# Reading an Antibody Against FliJ, One Edit at a Time

The target is FliJ, a protein of the bacterial flagellar export machinery, here from Streptococcus. The binder is an antibody Fv. Structures and binding changes alike are computed by a model, not measured at the bench.

Target sequence: MIDQEIWKKRRQLEELEEDYYRSRKKIENEKEECDYRLNDLHRMLEGKHTVASHMLSQIEGDTSMLHYRLNQLATDFSQQMDLAYRKRLDQLETEEIKAKQKYSREYRELDEELTRILAKQRHIQDKRE

Starting design: VH: QVQLQQSDAELVKPGASVKISCKASGYTFSLIRMHWAKQKPEQGLEWIGYINTYKGTTKYNEKFKGKATLTADKSSSTAYMQLNSLTSEDSAVYFCKRFGSTHWGQGTTLTVSS VL: DIQMTQSPASLSVSVGETVTITCRASENIHKKLAWYQQKQGKSPQLLVYAASKLADGVPSRFSGSGSGTQYSLKINSLQSEDFGSYYCQHYDGNPRTFGGGTRLEIK

This is the structural model for those sequences.
């Protein structure tokens, strides 16, 4: 009876450790995907900007205003992409903090309960001696 | 153009500390995480960790906790790695890299010799 | 920690040949794998990420493939500038680890 309670609590602690490990791994993977996605979006924007600039250079006359507007549009898109990335990375770091806090709380609760059960076992053992 | 300029090679004695710098240019320093790696002669690469250069939060390879400390200075666009309690096992070339770039820093050679 | 076993350790080949380098992970890394090229005396450079996506500016003669625990980098019609060392790296959580490297030498 008491040994089954100890075994059950130790198993619950093991499952908590596994769940926390998976959560951390998932969060790190999502950070990595965000980094790659931002890089891909910037490369795509640079490619589109290059093509558009080349097309403008084929137009006769003064195209300086068109180049100015193209550059401004590219800058605005780049800033929006950077902002979205930073927001997503901040969300993931917040999720990481929350996951650690949840883990620490649940671990403490299970460990305190296990400590109580072990103290009960020692009390029973001391009475037999 | 993205550039990561690292500090010069260091020759130090065992037990000392060293601080390697990585100055970034050509992109928004505080946006992209900065990673650090170690390469010993004729050996593979080891990942040390990264720093979120905007918030200063870090992740370390467990092997390097206590050995390496990552910091960043947004005002100078410079990331730093401090290595403590140096031994001959710390002799290596150290690289900074931003994620998603084909460019790494040029490397900083650290020699720990008595 | 996830161990990355890279093979071969070295390879001597001629220009124009096709080369395959393999990388085995000790557990499923869910295609979170990058390949790097390092020329003598230079920093590593990204070739492939997400197992199969070419980094910008990388020639199409390079290709990555694989899933689960088995991954490969293939170089078709090898060029003189392709000689150097190649490393795989996983990024499926932390710590990120590298393979031991493959030195590609001209025959």
């Amino acid at each position: 009876m008491i040994d089954q309670e100890i075994w059950k609590k130790r198993r619950q602690l093991e499952e908590l450790e596994e769940d926390y490990y998976r959560s951390r791994k998932k969060i790190e993977n999502e950070k990595e995907e965000c980094d790659y996605r931002l890089n891909d979006l910037h490369r795509m924007l640079e490619g589109k900007h290059t093509v558009a600039s080349h097309m403008l250079s084929q137009i006769e006359g003064d195209t300086s205003m068109l180049h100015y507007r193209l550059n401004q549009l590219a800058t605005d898109f780049s800033q929006q992409m950077d902002l979205a990335y930073r927001k997503r990375l901040d969300q993931l770091e917040t999720e990481e903090i929350k996951a650690k806090q949840k883990y620490s709380r649940e671990y403490r609760e299970l460990d305190e309960e296990l400590t109580r059960i072990l103290a009960k076992q020692r009390h029973i053992q001391d009475k037999r001696e | 153009q993205v550039q990561l300029q690292q500090s010069d090679a260091e020759l130090v004695k065992p037990g000392a500390s060293v601080k390697i710098s990585c100055k970034a240019s050509g992109y928004t320093f505080s946006l992209i995480r900065m990673h650090w790696a170690k390469q010993k002669p004729e050996q593979g690469l080891e990942w040390i960790g990264y720093i979120n250069t905007y918030k200063g939060t870090t992740k370390y390879n467990e092997k390097f906790k206590g050995k390496a400390t990552l910091t960043a200075d947004k005002s100078s666009s410079t990331a730093y790695m401090q290595l403590n309690s140096l031994t001959s096992e710390d002799s290596a070339v150290y690289f900074c890299k931003r994620f998603g770039s084909t460019h790494w820093g040029q490397g900083t050679t650290l020699t720990v010799s008595s | 920690d996830i161990q990355m076993t890279q093979s071969p350790a070295s390879l001597s080949v001629s220009v124009g040949e096709t080369v395959t380098i393999t990388c085995r992970a000790s557990e499923n890394i869910h295609k979170k794998l990058a390949w790097y090229q390092q020329k003598q005396g230079k920093s590593p450079q990204l070739l492939v990420y997400a197992a199969s996506k070419l980094a910008d500016g990388v020639p199409s003669r390079f290709s990555g493939s694989g899933s689960g625990t088995q991954y490969s980098l293939k170089i078709n019609s090898l060029q003189s500038e392709d000689f150097g060392s190649y490393y795989c790296q996983h990024y499926d959580g932390n710590p990120r680890t590298f393979g031991g490297g493959t030195r590609l030498e001209i025959k």

Numbering runs sequentially along each chain. The prefixes H: and L: mark the binder's heavy and light chains; a residue without a prefix belongs to FliJ.

The starting design lies across FliJ's helices, which are rich in charge. At the centre, H:Arg33 forms salt bridges with Glu28, Glu32 and Asp35. Beside it, H:Tyr50 hydrogen-bonds Glu28 and Lys31, and H:Phe99 rests against Glu32, Asp35 and Tyr36. H:Leu31 covers Leu38, Asp82 and Tyr85. On the light chain, L:Lys32 pairs with Glu33, L:Asp92 with Lys25, and L:Arg96 with Glu28 and Glu32.

## 1. H:Arg33, L:Tyr91 and L:Asp92

H:Arg33, in CDR-H1, holds the three acids just described. In CDR-L3, L:Tyr91 lies against Glu32 and Tyr36, while L:Asp92 pairs with Lys25 and hydrogen-bonds Asn29. Could you give a best estimate of whether H:p.Arg33Gly, L:p.Tyr91Ser and L:p.Asp92Tyr together strengthen, weaken or preserve binding?

They weaken it, by this estimate, and by a wide margin. The model finds no placement it trusts, so there are no new contacts to read. One likely factor is that glycine brings no charge to meet the acids. The current lead is still the starting design.

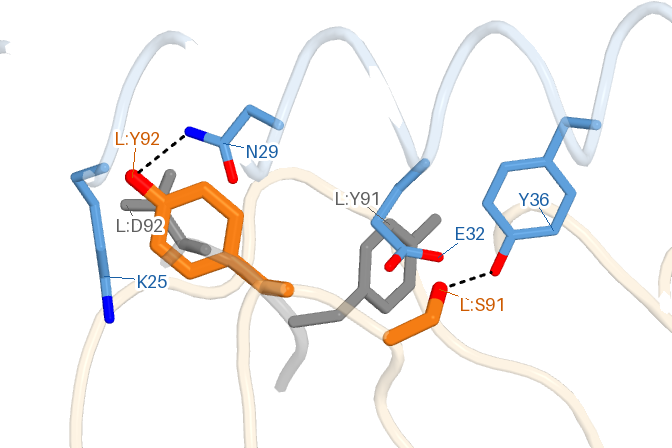
Close-up of L:p.Tyr91Ser and L:p.Asp92Tyr, with the old side chains in gray, the new ones in orange and target residues Lys25, Asn29, Glu32 and Tyr36 in blue. In every panel, a dashed line is a polar contact in that particular model; the description keeps to bonds found in a majority of the models.

## 2. L:Asp92 and L:Asn94

L:Asp92 has its salt bridge to Lys25, and L:Asn94, also in CDR-L3, sits against Glu28. Gain, loss or no change from L:p.Asp92Ser with L:p.Asn94Val?

A gain, the model predicts, and both edits carry forward. L:Ser92 only grazes Lys25 and Asn29, while L:Val94 still covers Glu28. Elsewhere, H:Lys59 picks up a salt bridge with Glu28 and L:Glu27 a hydrogen bond to Tyr21. These new polar contacts may repay the lost salt bridge.

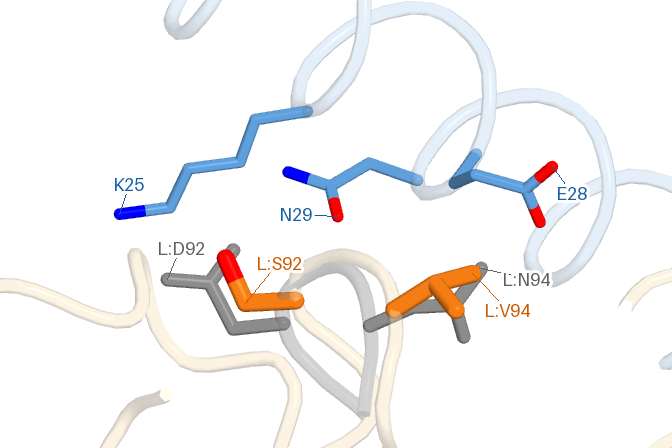
Close-up of L:p.Asp92Ser and L:p.Asn94Val, with target residues Lys25, Glu28 and Asn29.

## 3. H:Ile32, H:Gly100 and L:Lys32

In CDR-H1, H:Ile32 lightly brushes Leu38 and Tyr85. H:Gly100, in CDR-H3, has only slight contact with Tyr36. L:Lys32, in CDR-L1, bridges to Glu33 and lies on Asn29. Would you class the effect of H:p.Ile32Pro, H:p.Gly100Tyr and L:p.Lys32Arg on binding as increased, decreased or unchanged?

Decreased, in the prediction, so none is kept. Yet H:Tyr100 gains Asp35 and Tyr36, plus a backbone hydrogen bond to Asn39, and L:Arg32 keeps the old lysine's partners. The loss of H:Ser30's backbone hydrogen bond to Arg86, close to the new proline, may be part of the cost.

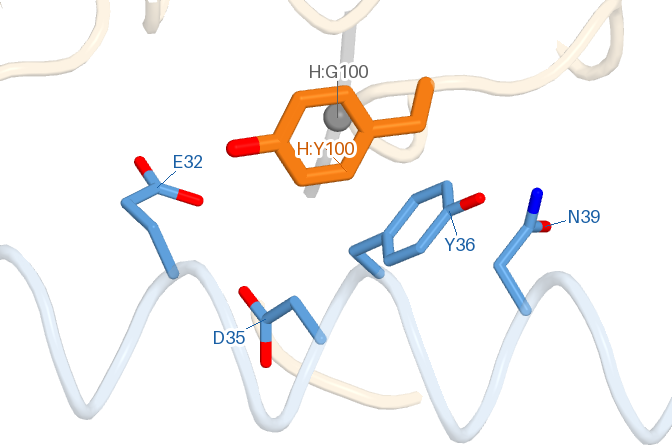
Close-up of H:p.Gly100Tyr, with target residues Glu32, Asp35, Tyr36 and Asn39.

## 4. H:Lys55, H:Gly100 and L:Lys32

Two of those edits return with a new partner. H:Lys55, in CDR-H2, forms salt bridges with Asp90 and Glu93; H:Gly100 and L:Lys32 sit as before. Is this binder improved by H:p.Lys55Ser, H:p.Gly100Tyr and L:p.Lys32Arg?

It appears so, by prediction, and all three join the current lead. H:Ser55 hydrogen-bonds Glu93. H:Tyr100 hydrogen-bonds Glu32 and covers Asp35, Tyr36 and Asn39, while L:Arg32 keeps Glu33. This variant and the previous one differ only in H:Pro32 and H:Ser55, so their opposite outcomes turn on those two, though neither is tested alone.

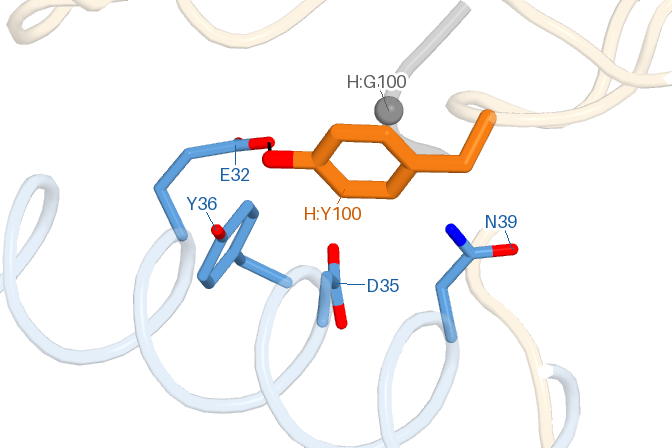
Close-up of H:p.Gly100Tyr, with target residues Glu32, Asp35, Tyr36 and Asn39.

## 5. H:Leu31, H:Tyr50 and L:Lys53

H:Leu31 (CDR-H1) covers Leu38, Asp82 and Tyr85. H:Tyr50 (CDR-H2) hydrogen-bonds Glu28 and Lys31, and L:Lys53 (CDR-L2) rests on Tyr36. Do H:p.Leu31Ala, H:p.Tyr50Glu and L:p.Lys53Arg strengthen, weaken or preserve binding, at your best estimate?

They weaken it, by this estimate, severely. The model settles on no reliable placement, and the lead stands. H:Glu50 would put a negative charge near Glu28, a plausible part of the trouble.

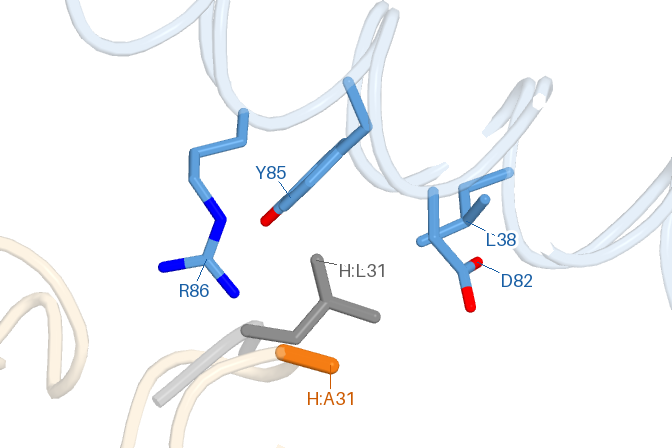
Close-up of H:p.Leu31Ala, the variant laid onto the earlier design's pose, with target residues Leu38, Asp82, Tyr85 and Arg86.

## 6. H:Ser30, H:Ser55 and L:Ser92

H:Ser30 (CDR-H1) hydrogen-bonds Arg86 through both backbone and side chain. H:Ser55 hydrogen-bonds Glu93, and L:Ser92 grazes Lys25 and Asn29. Gain, loss or no change from H:p.Ser30Asp, H:p.Ser55Asn and L:p.Ser92Gly?

A large loss, as predicted, and the lead is unchanged. No trustworthy placement emerges. Aspartate's charge should suit Arg86, so the contacts leave this result unexplained.

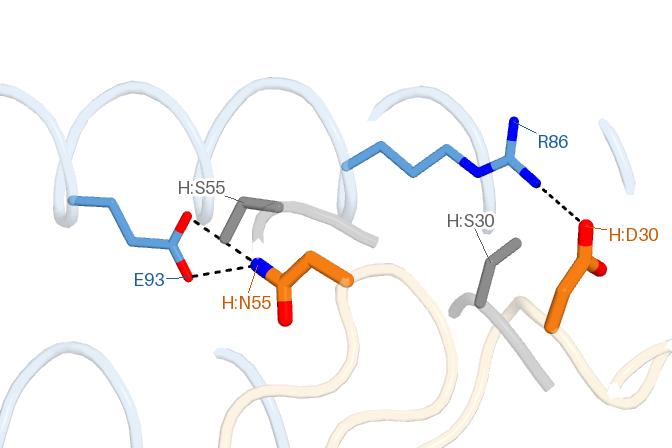
Close-up of H:p.Ser30Asp and H:p.Ser55Asn, with target residues Arg86 and Glu93.

## 7. H:Tyr50 and H:Phe99

H:Tyr50 hydrogen-bonds Glu28 and Lys31, and H:Phe99, in CDR-H3, lies on Glu32. How would you classify the effect of H:p.Tyr50Phe and H:p.Phe99Leu on binding: increased, decreased or unchanged?

Sharply decreased, the model predicts, with no dependable placement; neither edit is kept. Phenylalanine lacks tyrosine's hydroxyl, so its side chain cannot replace those hydrogen bonds. That may matter here, though the leucine edit shares the blame.

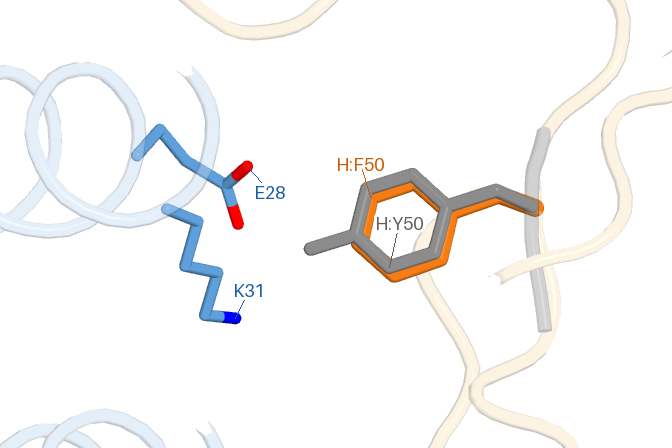
Close-up of H:p.Tyr50Phe, the variant laid onto the earlier design's pose, with target residues Glu28 and Lys31.

## 8. H:Ser30 and L:Glu27

H:Ser30 still hydrogen-bonds Arg86, and L:Glu27, in CDR-L1, forms a salt bridge with Lys25. Is this binder improved by H:p.Ser30Gln and L:p.Glu27Gln?

It appears not; predicted binding worsens greatly, no placement is convincing, and the lead remains. Glutamine is neutral, so it cannot keep the salt bridge to Lys25, which may contribute.

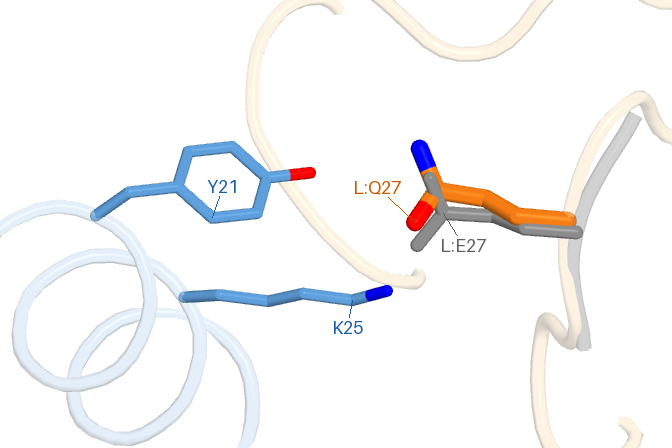
Close-up of L:p.Glu27Gln, the variant laid onto the earlier design's pose, with target residues Tyr21 and Lys25.

## 9. H:Thr28, H:Leu31 and H:Tyr54

H:Thr28 (CDR-H1) has no steady contact with FliJ. H:Leu31 covers Leu38, Asp82 and Tyr85, and H:Tyr54 (CDR-H2) lies on Arg86. What is your best estimate for H:p.Thr28Lys, H:p.Leu31Phe and H:p.Tyr54Trp: stronger, weaker or preserved binding?

Weaker, by this estimate, so the lead stays. H:Lys28 grazes Gln79 and Asp82. H:Phe31 moves onto Asp82, Leu83 and Arg86, giving up Leu38. H:Trp54 spreads over Tyr85, Arg86, Leu89 and Asp90, with a hydrogen bond to Asp90. The added contacts do not explain the loss.

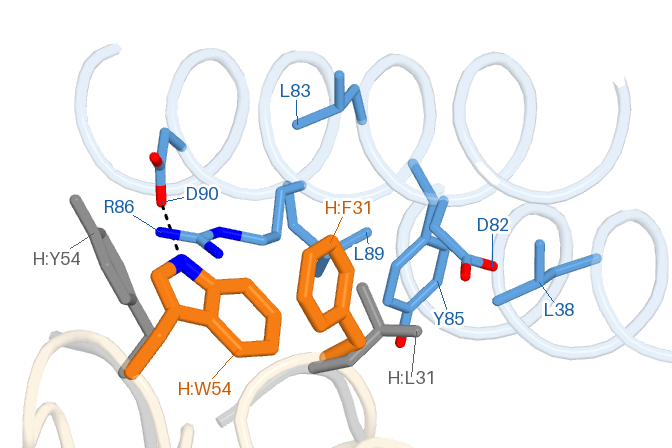
Close-up of H:p.Leu31Phe and H:p.Tyr54Trp, with target residues Leu38, Asp82, Leu83, Tyr85, Arg86, Leu89 and Asp90.

## 10. H:Ser55, H:Phe99 and L:Tyr91

H:Ser55 hydrogen-bonds Glu93, while H:Phe99 and L:Tyr91 both rest against Glu32. Gain, loss or no change from H:p.Ser55Gly, H:p.Phe99Ile and L:p.Tyr91Asn?

Loss, and a large one, in the model's prediction. No placement is reliable, and nothing carries forward. Two aromatic rings disappear at once, which may be part of the reason.

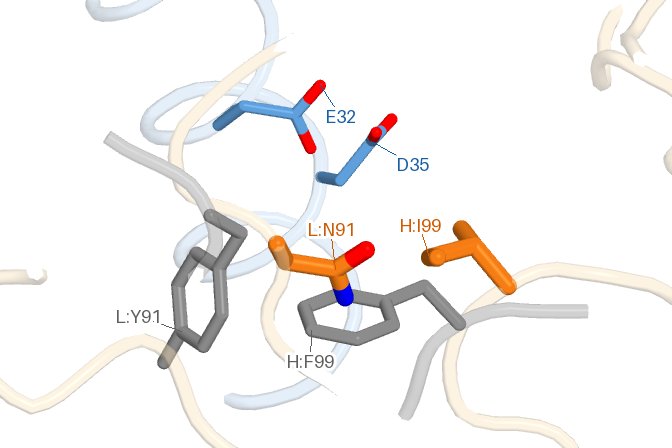
Close-up of H:p.Phe99Ile and L:p.Tyr91Asn, with target residues Glu32 and Asp35.

## 11. H:Ser30, H:Leu31 and H:Tyr100

H:Ser30 hydrogen-bonds Arg86, and H:Leu31 covers Leu38, Asp82 and Tyr85. H:Tyr100 hydrogen-bonds Glu32 and lies against Asp35, Tyr36 and Asn39. Is the effect of H:p.Ser30Ala, H:p.Leu31Met and H:p.Tyr100Gly on binding increased, decreased or unchanged?

Strongly decreased, by prediction, again without a credible placement. The lead holds. Glycine at H:100 is what the starting design carries, so it is not unworkable in every setting, and the cause stays open.

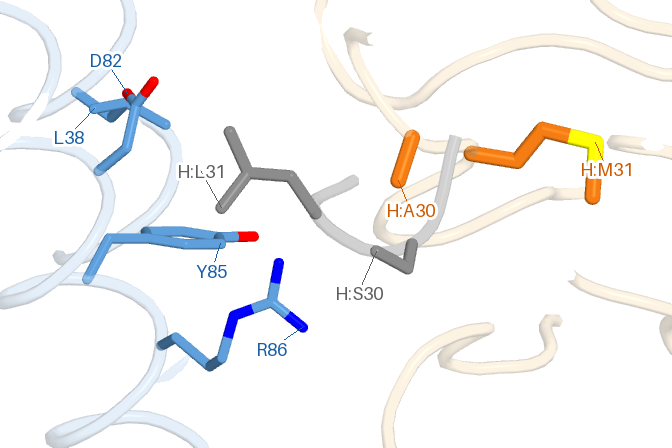
Close-up of H:p.Leu31Met and H:p.Ser30Ala, the variant laid onto the earlier design's pose, with target residues Leu38, Asp82, Tyr85 and Arg86.

## 12. H:Phe29, H:Ile32 and L:Ser92

H:Phe29 (CDR-H1) makes no steady contact with FliJ, H:Ile32 just meets Leu38, and L:Ser92 grazes Lys25 and Asn29. Is this binder improved by H:p.Phe29Ser, H:p.Ile32Leu and L:p.Ser92Asn?

It appears so, the model predicts, and all three enter the lead. H:Ser29 still touches nothing steadily. H:Leu32 covers Leu38 and Tyr85, although H:Leu31 loses Asp82 and Tyr85. L:Asn92 hydrogen-bonds Asn29, and its backbone does the same with Lys25. Asparagine's polar side chain plausibly suits Asn29.

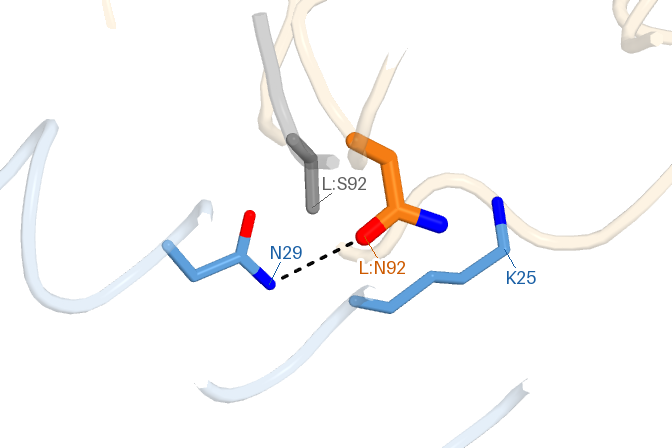
Close-up of L:p.Ser92Asn, with target residues Lys25 and Asn29.

## 13. H:Thr28 and H:Asn52

H:Thr28 now lies on His42, and H:Asn52, in CDR-H2, hydrogen-bonds Glu93. Would you estimate that H:p.Thr28Tyr and H:p.Asn52Ile strengthen, weaken or preserve binding?

They roughly preserve it, by this estimate, and the lead is left as it was. H:Tyr28 reaches His42, Leu45, Glu46 and Ser78. H:Ile52 still covers Glu93, but its nonpolar side chain cannot hydrogen-bond it, so gain and loss may offset.

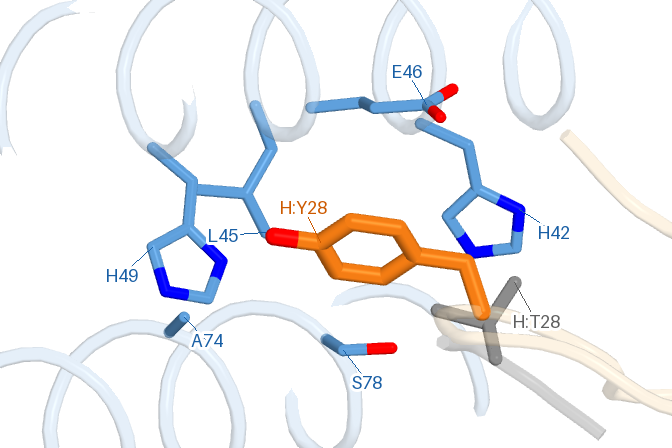
Close-up of H:p.Thr28Tyr, with target residues His42, Leu45, Glu46, His49, Ala74 and Ser78.

## 14. H:Leu31, H:Ser101 and L:Asn92

In the current lead, neither H:Leu31 nor H:Ser101 (CDR-H3) touches FliJ steadily. L:Asn92 hydrogen-bonds Asn29 and, through its backbone, Lys25. Gain, loss or no change from H:p.Leu31Phe, H:p.Ser101Leu and L:p.Asn92Ser?

A large loss is predicted, with no firm placement, and the edits are dropped. Serine at L:92 belonged to an earlier lead, so it is not clearly the culprit; the contacts do not settle the matter.

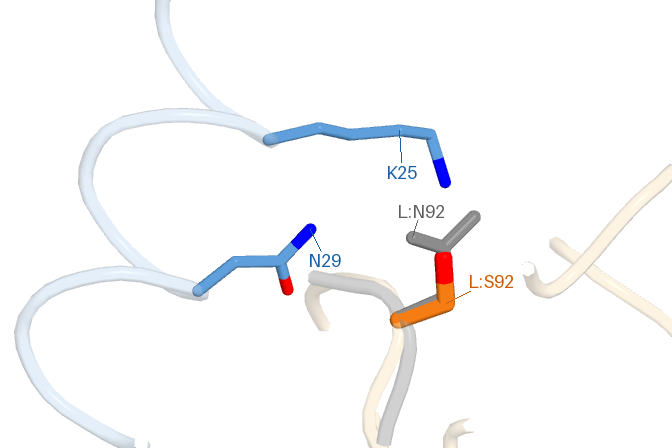
Close-up of L:p.Asn92Ser, the variant laid onto the earlier design's pose, with target residues Lys25 and Asn29.

## 15. H:Thr28, H:Ser55 and H:Tyr100

H:Thr28 lies on His42 and H:Ser55 hydrogen-bonds Glu93. H:Tyr100 covers Asp35, Tyr36 and Asn39, with a backbone hydrogen bond to Asn39. Do H:p.Thr28Leu, H:p.Ser55His and H:p.Tyr100Val leave binding increased, decreased or unchanged?

Increased, by prediction, and all three are kept. H:Leu28 covers His42, Leu45 and Ser78. H:His55 turns to Asp90, with a hydrogen bond, and H:Val100 has just a backbone hydrogen bond to Glu32. Nearby, H:Tyr27 gains a hydrogen bond to His49 and H:Arg98 one to Asn39. Nonpolar leucine plausibly suits the spot by Leu45.

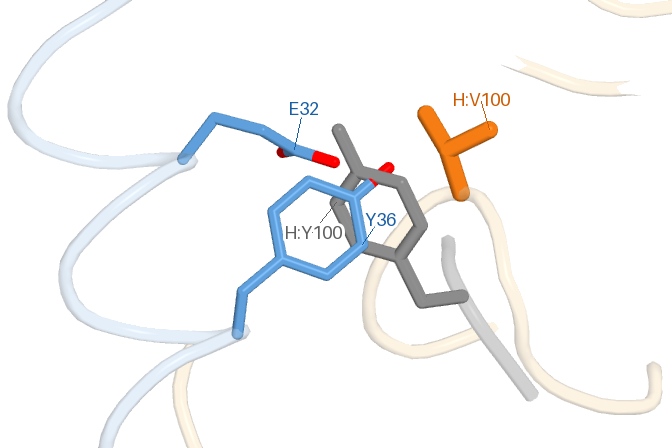
Close-up of H:p.Tyr100Val, the old binder laid onto the new pose, with target residues Glu32 and Tyr36.

## 16. H:Leu32 and L:Val94

H:Leu32 covers Asp35, Leu38 and Tyr85, and L:Val94 rests on Glu28. Is this binder improved by H:p.Leu32Tyr and L:p.Val94Lys?

It appears not; predicted binding falls steeply, and the lead stays. The whole pose shifts. H:Tyr32 keeps only Tyr85, L:Lys94 finds no steady partner despite Glu28's opposite charge, and H:Tyr27 loses His49. Tyrosine's larger size may fit poorly at H:32.

## 17. H:Ser101, L:Arg32 and L:Asn92

H:Ser101 barely meets Tyr36. L:Arg32 bridges to Glu33 and lies on Asn29, and L:Asn92 hydrogen-bonds Asn29 and, by its backbone, Lys25. What is your best estimate for H:p.Ser101Gly, L:p.Arg32Lys and L:p.Asn92Val: stronger, weaker or preserved binding?

Much weaker, by this estimate, so the lead is not replaced. H:Gly101 touches nothing steadily, L:Lys32 keeps both of arginine's partners, and L:Val92 only skims Lys25. Valine's nonpolar side chain cannot hydrogen-bond Asn29, a likely contributor.

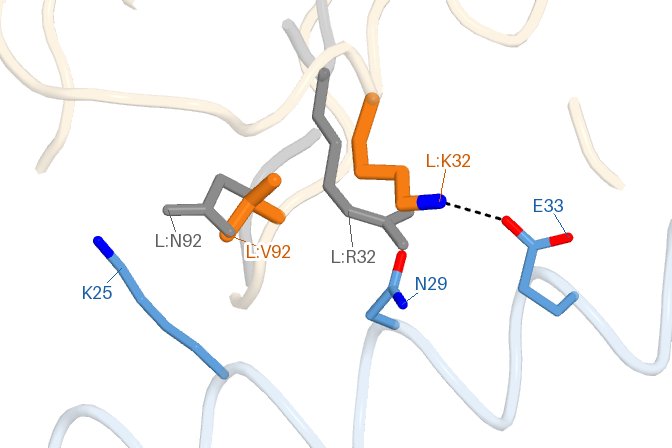
Close-up of L:p.Arg32Lys and L:p.Asn92Val, with target residues Lys25, Asn29 and Glu33.

## The best design and what this target wants

The best design overall is the variant from trial 15, predicted to bind far better than the starting design. It carries H:Leu28, H:Ser29, H:Leu32, H:His55, H:Val100, L:Arg32, L:Asn92 and L:Val94.

Final design: VH: QVQLQQSDAELVKPGASVKISCKASGYLSSLLRMHWAKQKPEQGLEWIGYINTYHGTTKYNEKFKGKATLTADKSSSTAYMQLNSLTSEDSAVYFCKRFVSTHWGQGTTLTVSS VL: DIQMTQSPASLSVSVGETVTITCRASENIHKRLAWYQQKQGKSPQLLVYAASKLADGVPSRFSGSGSGTQYSLKINSLQSEDFGSYYCQHYNGVPRTFGGGTRLEIK

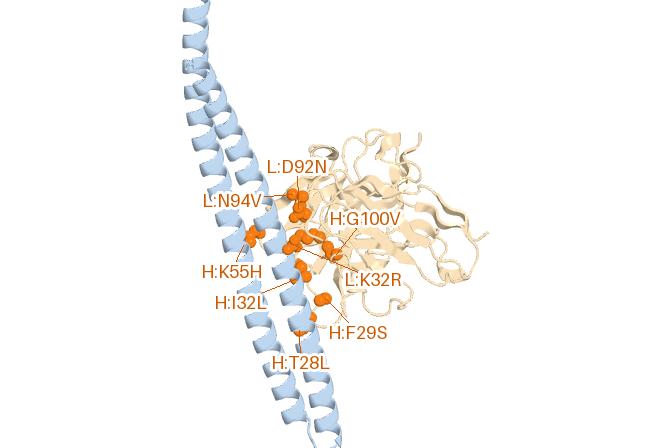
The whole final complex, with the target in pale blue, the binder in pale orange and the side chains that differ from the start as orange spheres.

The predictions favor a binder that answers FliJ's acids with positive charge. H:Arg33 meets Glu28, Glu32 and Asp35, and its one replacement, glycine, falls in a badly losing variant. L:Arg96 and H:Lys59 add salt bridges but are never varied. At L:32, either arginine or lysine reaches Glu33.

Around that core, keep an aromatic ring at H:99 and tyrosine at H:50; every replacement tried there sits in a variant with a large predicted loss. Tyrosine at L:91 has the same history, though it makes no steady contact in the final design. Leucine suits H:28 and H:32, near Leu45 and Leu38. L:92 favors a small polar residue: asparagine and serine each appear in a gain, though serine also appears in a loss. Valine serves at L:94.

Charge is not needed everywhere. H:55 gains as serine and again as histidine, while asparagine and glycine appear there only in losing variants. H:100 is tolerant, with both tyrosine and valine appearing in gains.

Avoid proline or tyrosine at H:32, and be wary of changing H:Ser30 or H:Leu31, since every variant that does so loses. Avoid, too, trusting added bulk: H:Trp54 touches more of FliJ in a variant predicted to bind less well. Most of these edits came in company, so each lesson is a lean, not a proof.